Designing a minibinder against glycine cleavage system protein H

The target is glycine cleavage system protein H from Rhodocyclales: MAELRGCSYPEDLRYDAANHLWFAAESDDIWRVGVTPFGIAIAGEILLFTAKPAPRALNAGRAFGLLEAGKTVFPVKTPLDAELVEGNAALADSASLMNTDPYAAWLVRLRIPAADAAAHLLDWPAARIAITAQMDLWHFDDLRSFRPPLLGEGAKGLRA

The starting binder has 80 residues: GYSPEGDARRLAIIAKIEEVHPRAGANDFIDSLELMKYRIENIKGDPEAVAAALERFRIMLKRYLTDEEAERLIEEVLAQ

Co-folded model of the target and the binder:
Amino acid sequence: MAELRGCSYPEDLRYDAANHLWFAAESDDIWRVGVTPFGIAIAGEILLFTAKPAPRALNAGRAFGLLEAGKTVFPVKTPLDAELVEGNAALADSASLMNTDPYAAWLVRLRIPAADAAAHLLDWPAARIAITAQMDLWHFDDLRSFRPPLLGEGAKGLRA
Amino acid sequence: GYSPEGDARRLAIIAKIEEVHPRAGANDFIDSLELMKYRIENIKGDPEAVAAALERFRIMLKRYLTDEEAERLIEEVLAQ
Repeated sequence: MAELRGCSYPEDLRYDAANHLWFAAESDDIWRVGVTPFGIAIAGEILLFTAKPAPRALNAGRAFGLLEAGKTVFPVKTPLDAELVEGNAALADSASLMNTDPYAAWLVRLRIPAADAAAHLLDWPAARIAITAQMDLWHFDDLRSFRPPLLGEGAKGLRA
Repeated sequence: GYSPEGDARRLAIIAKIEEVHPRAGANDFIDSLELMKYRIENIKGDPEAVAAALERFRIMLKRYLTDEEAERLIEEVLAQ
């Protein structure tokens, strides 16, 4: 378990820094997927997660589910082409586990060909570099001291 | 449920988003709307939960839409 600015990261997982996701291998092509501690910190308190009905093919950049946070909702997106195999139905009633144990709070199981996963998902050394750069952009110095900005007022349309 | 007027309004909103945010914004809107409709269907027996979910969705919609457009879409989701 590595530490980065108060956030814990298992070194044996794969990561997508842009979408704040961790990927734990279950088999050659099946991955449990959840949100990283940094992703949860910038989103604020997570309330609920609703996965799309499974099974389902997803193109890269498309959402596999929706997070409901204190003020707003966020689509949670796959970084690459994948099959949504299963959503974690327990999180539809309460996703509070994400706030306390993000690596136990898997959102979905995705099928991703092994070659694609190897090519596009970051190992920990690469993820550490990418996540640190994002933390710098957010002025995120430490998990315990960080206050997420007021996100409920986001720019109308994504133009800003 | 669907209505022709509601379908036309949703297509106009998607086209507007695609004009300004041709890839990320439109997909985020399409996916979020699909997911919120699915969520509301699953909780429709709990009016307080529905109201809370729609309030969070309203805040997201205002990233893309004017207040008036967002309220009209919320009314259509409630009428399903």

The site is a patch of target strands and their adjoining loops. Target Gly65, Leu66, Val73 and Pro75 offer a nonpolar surface, bordered by the positive Lys52, Arg62 and Lys77 and the negative Glu68. The binder meets this patch with its second and third helices. All structures and binding effects described here are computed predictions, not laboratory measurements.

Replacements are always in the binder, and each variant is built on and compared with the running best, initially the starting design.

The first variant is p.Leu35Phe + p.Arg39Tyr + p.Leu65Glu. In binder helix 2, Leu35 rests against target Lys52, Gly65 and Leu66, while Arg39 forms a salt bridge with target Glu68 and a hydrogen bond to the backbone of target Ala92. Binder Leu65, in a loop, makes no lasting contact. The change seems to hurt predicted binding badly. The binder can no longer be placed reliably; crowding at 35 and a lost charge pair at 39 are both plausible causes.

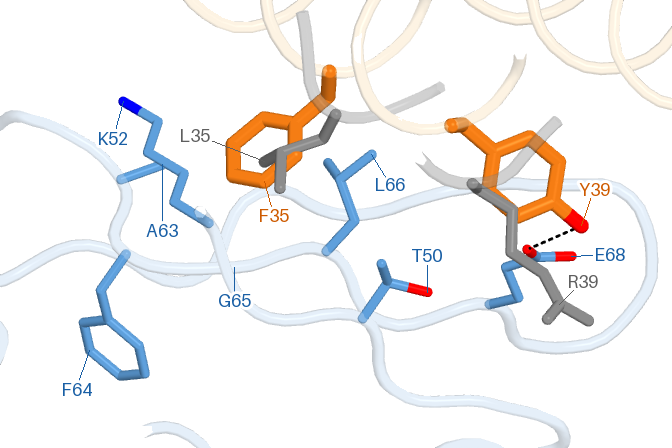
Close-up of p.Leu35Phe + p.Arg39Tyr, with old side chains gray, new ones orange, and target residues, including Lys52, Leu66 and Glu68, blue. The close-ups each come from a single predicted structure, whose polar contacts are dashed; a bond that most other predictions lack is treated as absent in the text.

The variant p.Leu35Asn + p.Arg39Trp + p.Ala53His alters the same two helix 2 contacts, along with helix 3's Ala53, which grazes target Glu68. If these replacements are made, predicted binding is much poorer. No dependable arrangement emerges. Asparagine may be too polar to lie against target Leu66, and tryptophan cannot supply arginine's charge.

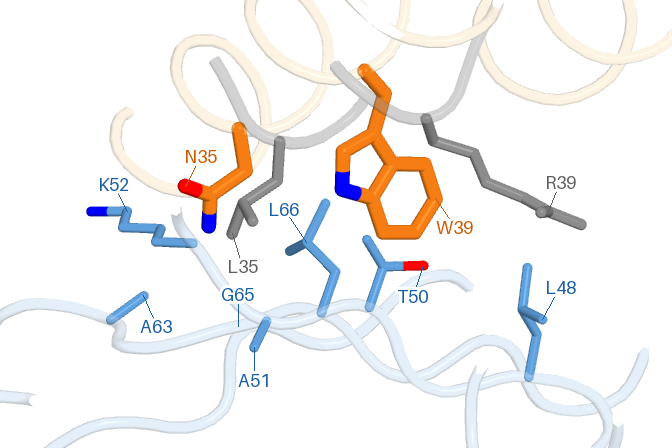
Close-up of p.Leu35Asn + p.Arg39Trp with target Leu48, Thr50, Lys52 and Leu66.

In p.Gly25Glu + p.Tyr38His + p.Lys62Arg, only binder Tyr38 starts with steady contacts, lying against target Thr50 and Pro53. This variant's computed binding is on par with that of the running best. His38 keeps the Pro53 contact, Glu25 just reaches target Lys156, and binder Arg62 finds no regular partner. A smaller ring appears adequate at 38, but the variant is not kept.

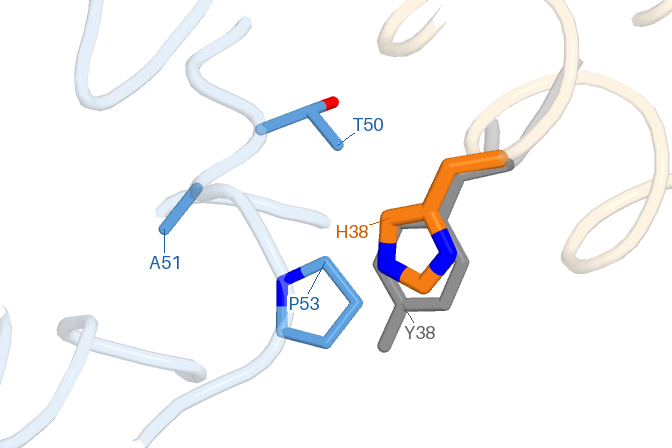
Close-up of p.Tyr38His with target Thr50, Ala51 and Pro53.

Next is p.Asn27Glu + p.Leu35Phe + p.Arg63Gln. Binder Asn27 leans on target Arg62, Leu35 covers target Gly65 and Leu66, and Arg63 brushes target Thr72. In this variant, the modelled interaction is greatly weakened, and the binder's position becomes uncertain. Phenylalanine at 35 has now accompanied two large losses, which suggests, without proving, that it fits poorly.

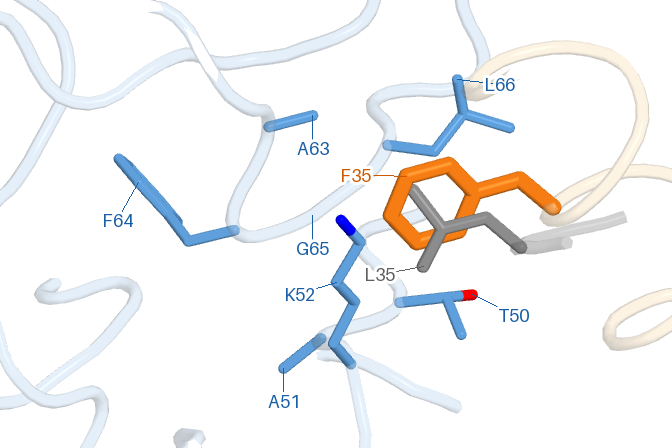
Close-up of p.Leu35Phe with target Lys52, Gly65 and Leu66.

The replacement p.Tyr64Phe removes a hydroxyl from a helix 3 residue with no persistent target contact. Predicted binding afterwards is essentially unchanged. Phe64 also stays clear of the target, so the hydroxyl seems dispensable. The running best retains tyrosine.

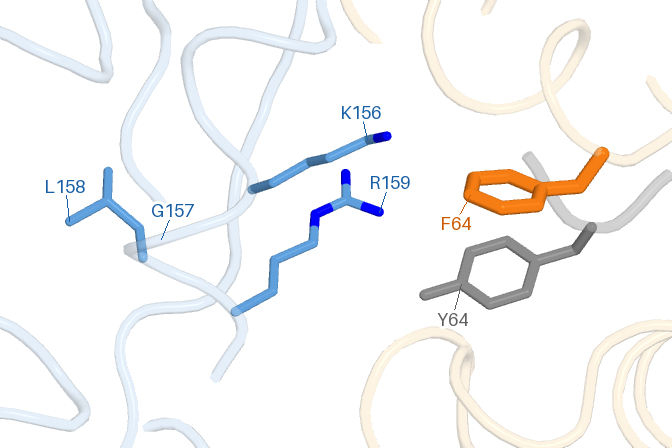
Close-up of p.Tyr64Phe with target Lys156 through Arg159.

The variant p.Asn27Trp + p.Leu35Glu + p.Arg63Asp revisits the binder residues beside target Arg62, Leu66 and Thr72, respectively. With these in place, predicted binding falls steeply. There is no trustworthy complex to inspect, but burying a carboxylate against a nonpolar surface is generally costly, and Glu35 may pay that price.

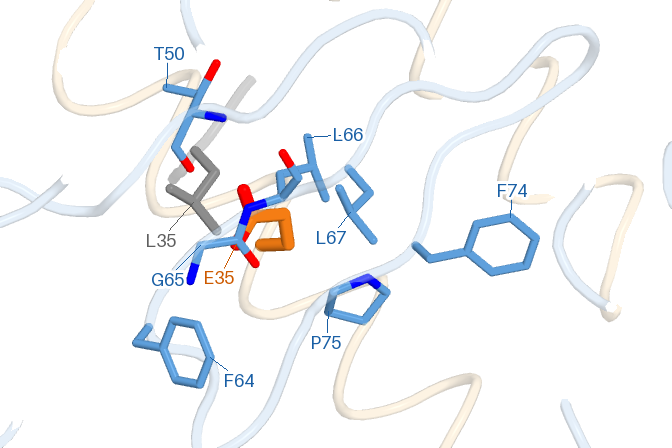
Close-up of p.Leu35Glu, laid onto the earlier design's pose, with target Gly65, Leu66 and Pro75.

In p.Ala24Glu + p.Asp31Glu + p.Ser32Glu, the best-connected original residue is binder Asp31, which forms salt bridges with target Lys52 and Arg62 and hydrogen bonds to the backbone of target Ala63. Binder Ser32 skims target Leu66 and Pro75, while Ala24 has no steady partner. The change seems to damage predicted binding severely, leaving no clear binding mode. Glutamate preserves the charge at 31, but its extra carbon could misalign that network; a new charge at 32 could also contribute.

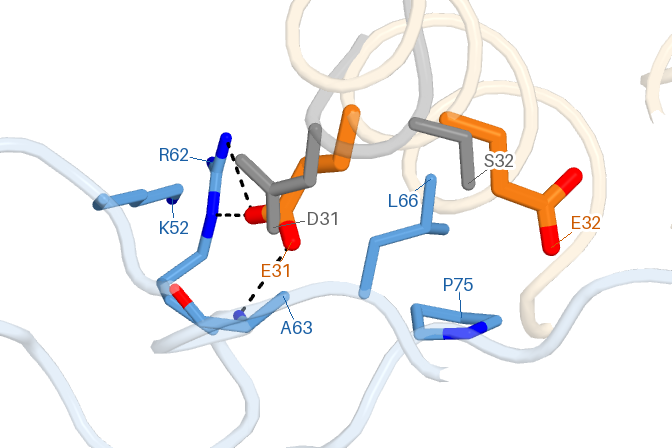
Close-up of p.Asp31Glu + p.Ser32Glu with target Lys52, Arg62, Ala63, Leu66 and Pro75.

The replacement p.Phe57Ile affects a helix 3 residue that only grazes target Val73. If it is made, binding is expected to be far poorer. Ile57 grazes Val73 too, so the contacts do not explain the loss. Perhaps the aromatic ring supports the binder's own helix packing.

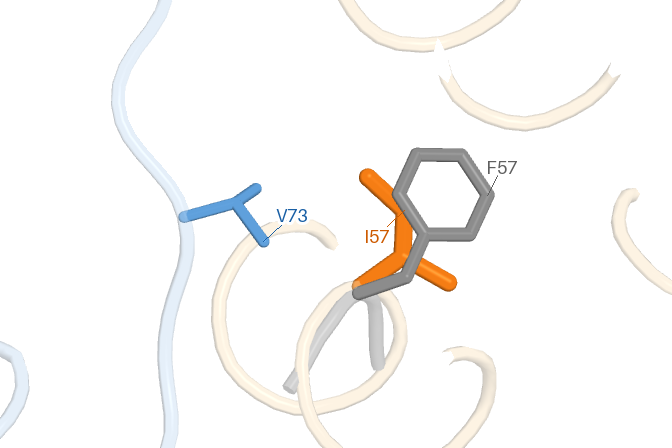
Close-up of p.Phe57Ile with target Val73.

The variant p.Arg39Ile + p.Arg56Ala + p.Arg63Tyr replaces three binder arginines. Arg39 and Arg56 both pair with target Glu68; Arg56 also lies along target Leu47, Lys71 and Thr72, the last of which Arg63 lightly touches. This variant's computed binding is much weaker than that of the running best. Its placement is unresolved, plausibly because Glu68 loses both positive partners.

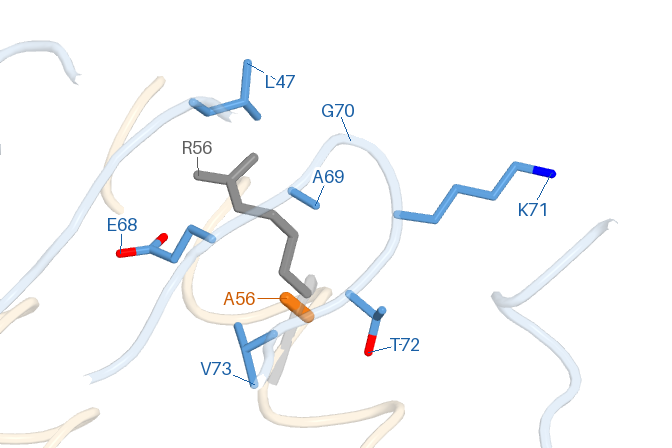
Close-up of p.Arg56Ala, laid onto the earlier design's pose, with target Leu47, Glu68, Lys71 and Thr72.

The replacement p.Asp46Ser changes a binder loop residue with no sustained target contact. Predicted binding afterwards is reduced. Ser46 likewise stays off the target, and although binder Arg39 gains packing against target Glu68, the contacts offer no explanation for the decline.

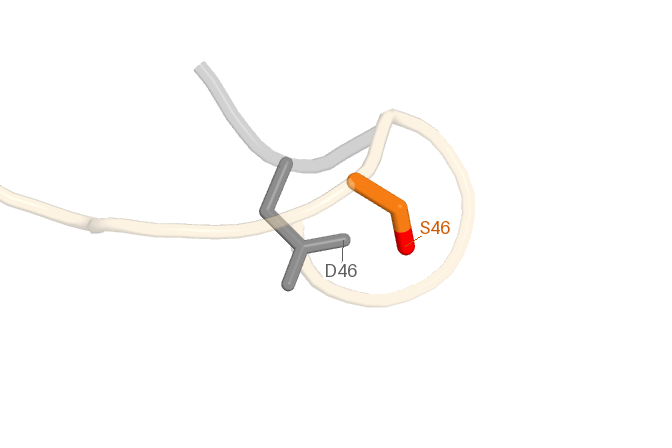
Close-up of p.Asp46Ser, with no target residue near enough to draw.

The replacement p.Arg56Gly, made alone, removes the binder side chain that spans target Leu47, Glu68, Lys71 and Thr72. In this variant, the modelled interaction is sharply weakened. Gly56 holds no contact, the binder shifts, and its Phe57 settles against target Leu66. The lost salt bridge and packing probably matter, and glycine's flexibility may also loosen helix 3.

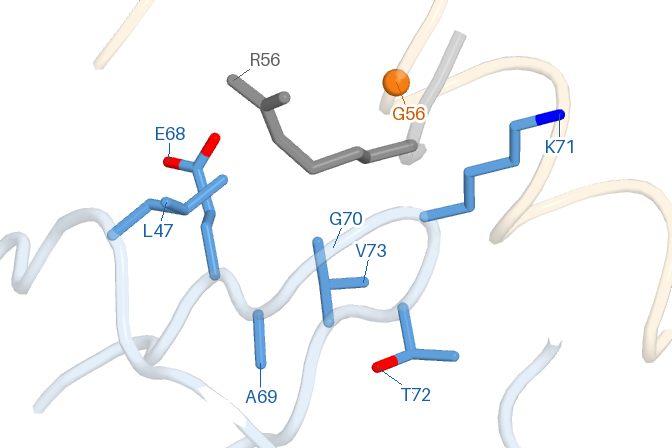
Close-up of p.Arg56Gly with target Leu47 and Glu68 through Val73.

The replacement p.Tyr64Arg puts a charged chain where the binder's ring had no regular target partner. With it in place, predicted binding falls. Arg64 finds no partner either, but the binder moves, bringing Phe57 against target Leu66 and Val73. Since phenylalanine is tolerated at 64, a ring there may help maintain the binder's shape.

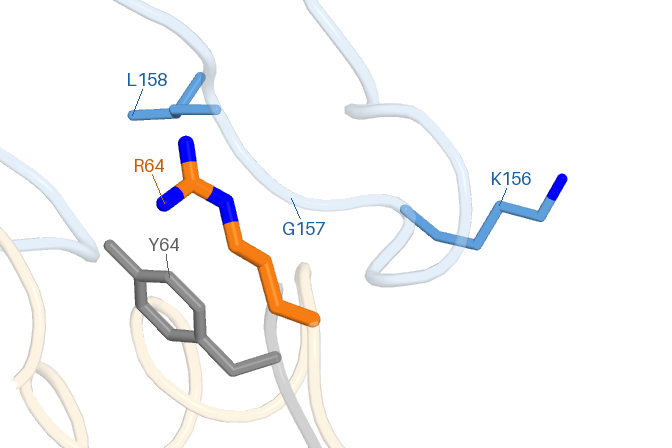
Close-up of p.Tyr64Arg with target Lys156, Gly157 and Leu158.

The variant p.Phe57Leu + p.Ile59Trp + p.Arg63Gln alters helix 3, where Ile59 rests on target Lys71, and Phe57 and Arg63 brush target Val73 and Thr72, respectively. The change seems to hurt predicted binding. Trp59 reaches both Lys71 and Thr72, but Leu57 and Gln63 disengage. The binder shifts, its Arg56 leaving target Leu47 and its Arg39 meeting target Leu48. Tryptophan's wider reach apparently does not offset the other disturbances.

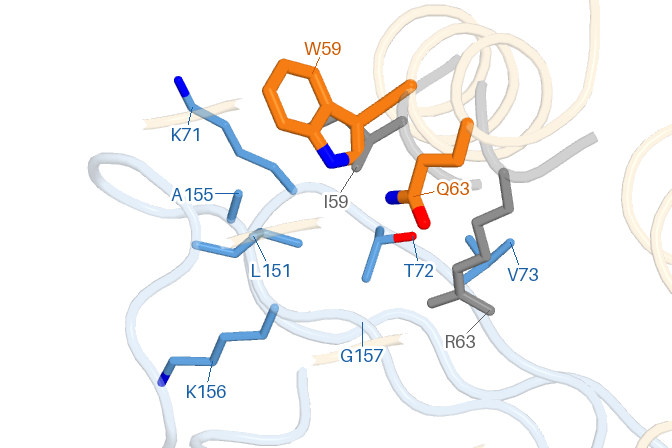
Close-up of p.Ile59Trp + p.Arg63Gln with target Lys71, Thr72, Val73 and Leu151.

The replacement p.Phe57Tyr adds a hydroxyl to the binder ring that skims target Val73. If it is made, binding is expected to be comparable. Tyr57 lies against target Glu68 and Val73 and hydrogen bonds to Glu68, while binder Arg39 gains target Leu48. This fits a preference for an aromatic ring at 57, and shows that extra contacts need not bring a gain. The running best keeps phenylalanine.

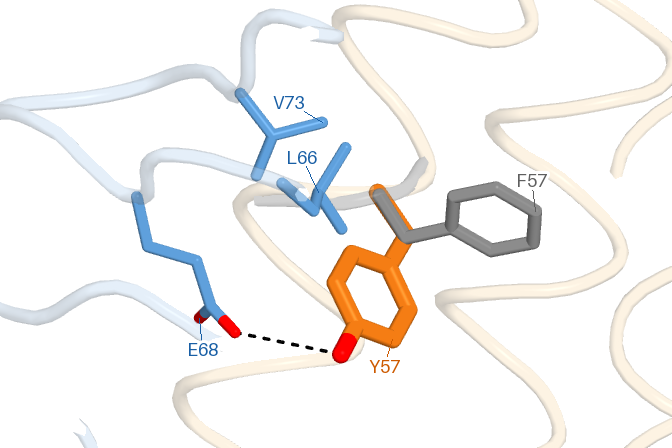
Close-up of p.Phe57Tyr with target Leu66, Glu68 and Val73.

The variant p.Leu35Ile + p.Ile59Val + p.Met60Leu exchanges three nonpolar side chains. Binder Leu35 contacts target Lys52, Gly65 and Leu66, Ile59 contacts target Lys71, and Met60 contacts target Val73. This variant's computed binding is stronger than that of the running best, and all three replacements carry forward. Ile35 keeps the old partners and adds target Thr50, Val59 switches to target Thr72 and Leu151, and Leu60 stays on Val73. Binder Arg39 also gains target Leu48. A closer fit with unchanged chemistry is the likely reason, though no single replacement can be credited.

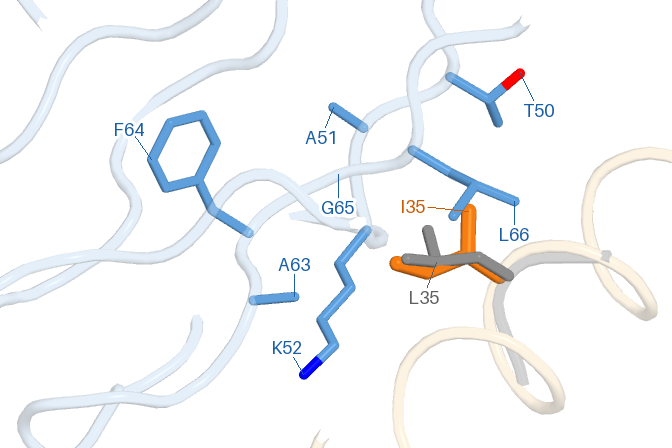
Close-up of p.Leu35Ile with target Thr50, Lys52, Gly65 and Leu66.

Next comes p.Ile35Leu + p.Arg56Asp + p.Phe57Met. Binder Ile35 touches target Thr50, Lys52, Gly65 and Leu66, Arg56 pairs with target Glu68, and Phe57 grazes target Val73. In this variant, the modelled interaction is greatly weakened. Leu35 trades Thr50 for target Ala51, Met57 loses contact, and Asp56 touches Val73 while sitting close to Glu68. Repulsion between those two carboxylates is a likely contributor, alongside the missing ring at 57.

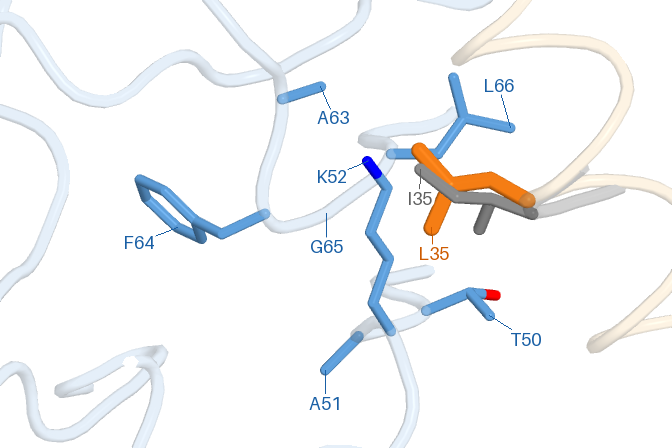
Close-up of p.Ile35Leu with target Thr50, Ala51, Lys52 and Leu66.

The replacement p.Arg39Val isolates the binder residue that engages target Leu48, Glu68 and the Ala92 backbone. Predicted binding afterwards is much reduced. Val39 reaches only target Thr50, and binder Arg56 loses its packing against target Leu47, Lys71 and Thr72, although binder Arg63 gains hydrogen bonds to target Thr72 and Val73. Position 39 probably needs both length and positive charge.

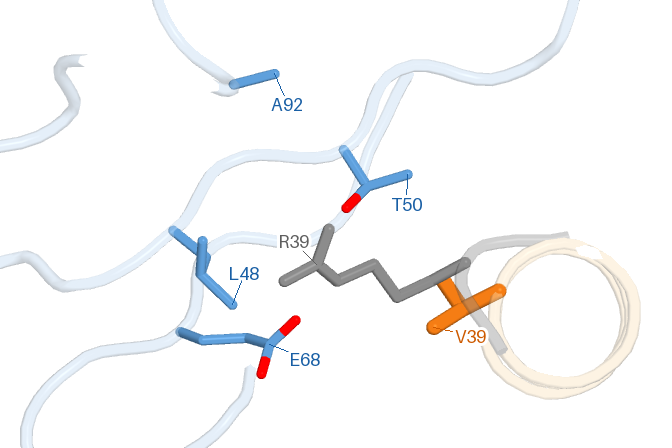
Close-up of p.Arg39Val with target Leu48, Thr50, Glu68 and Ala92.

The replacement p.Asp46Thr returns to the binder loop residue that lies away from the target. With it in place, predicted binding rises, and this becomes the running best. Thr46 makes no steady contact itself. Elsewhere, binder Arg56 hydrogen bonds to the backbone of target Ala69 while leaving target Leu47 and Lys71, binder Arg63 rests on target Val73 and bonds to its backbone, and binder Arg39 releases target Ala92. The effect is presumably indirect. Serine lowered predicted binding in the earlier background, so threonine's branched shape may matter more than the removal of charge.

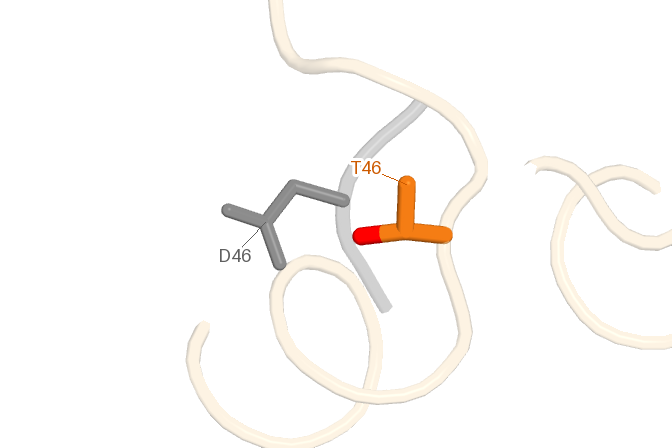
Close-up of p.Asp46Thr, with no target residue near enough to draw.

In p.Tyr38His + p.Arg39His + p.Lys62Arg, all three original residues have partners. Binder Tyr38 lies on target Pro53, Arg39 engages target Leu48, Thr50 and Glu68, and Lys62 now shares a backbone hydrogen bond with target Arg159. The change seems to hurt predicted binding badly. His38 keeps Pro53, His39 keeps only Thr50, and binder Arg62 disengages. Binder Arg56 also loses its bonds to target Ala69 and Gly70. Because the replacements at 38 and 62 were tolerated in an earlier combination, the lost salt bridge at 39 is the leading suspect.

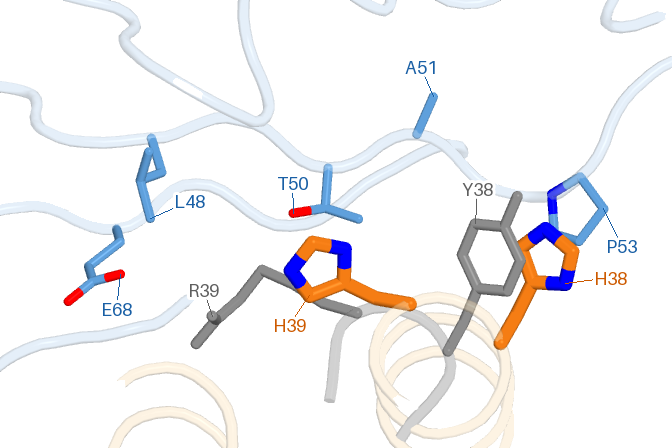
Close-up of p.Tyr38His + p.Arg39His with target Leu48, Thr50, Pro53 and Glu68.

The overall best design carries p.Leu35Ile + p.Asp46Thr + p.Ile59Val + p.Met60Leu. Its interface is modelled with confidence, and it is predicted to bind far better than the starting design.

Its sequence is: GYSPEGDARRLAIIAKIEEVHPRAGANDFIDSLEIMKYRIENIKGTPEAVAAALERFRVLLKRYLTDEEAERLIEEVLAQ

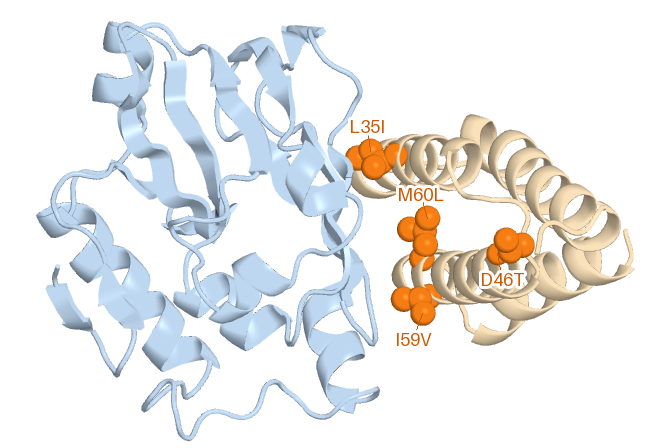
The whole final complex, with the target pale blue, the binder pale orange, and side chains that differ from the start as orange spheres.

For this target, the predictions favor a compact nonpolar center bordered by matched charges. The center uses aliphatic binder residues: Ile35 over target Thr50, Lys52, Gly65 and Leu66, Met36 on target Leu66, Val59 on target Thr72, and Leu60 on target Val73. On one side, binder Asp28 pairs with target Lys77, and binder Asp31 with target Lys52 and Arg62. On the other, binder Arg39 and Arg56 both pair with target Glu68, and every variant that replaces either suffers a large predicted loss. Binder Arg56 and Arg63 also hydrogen bond to the target backbone between Ala69 and Val73.

Behind these contacts, the predictions favor aromatic rings at binder positions 57 and 64 and threonine at 46, even though these residues touch the target little or not at all. They argue against giving up the arginines at 39 and 56 or placing an acid near target Glu68. Less certainly, because the evidence comes from combined replacements, they also argue against aromatic, polar or acidic side chains at binder position 35 and glutamates at 31 and 32.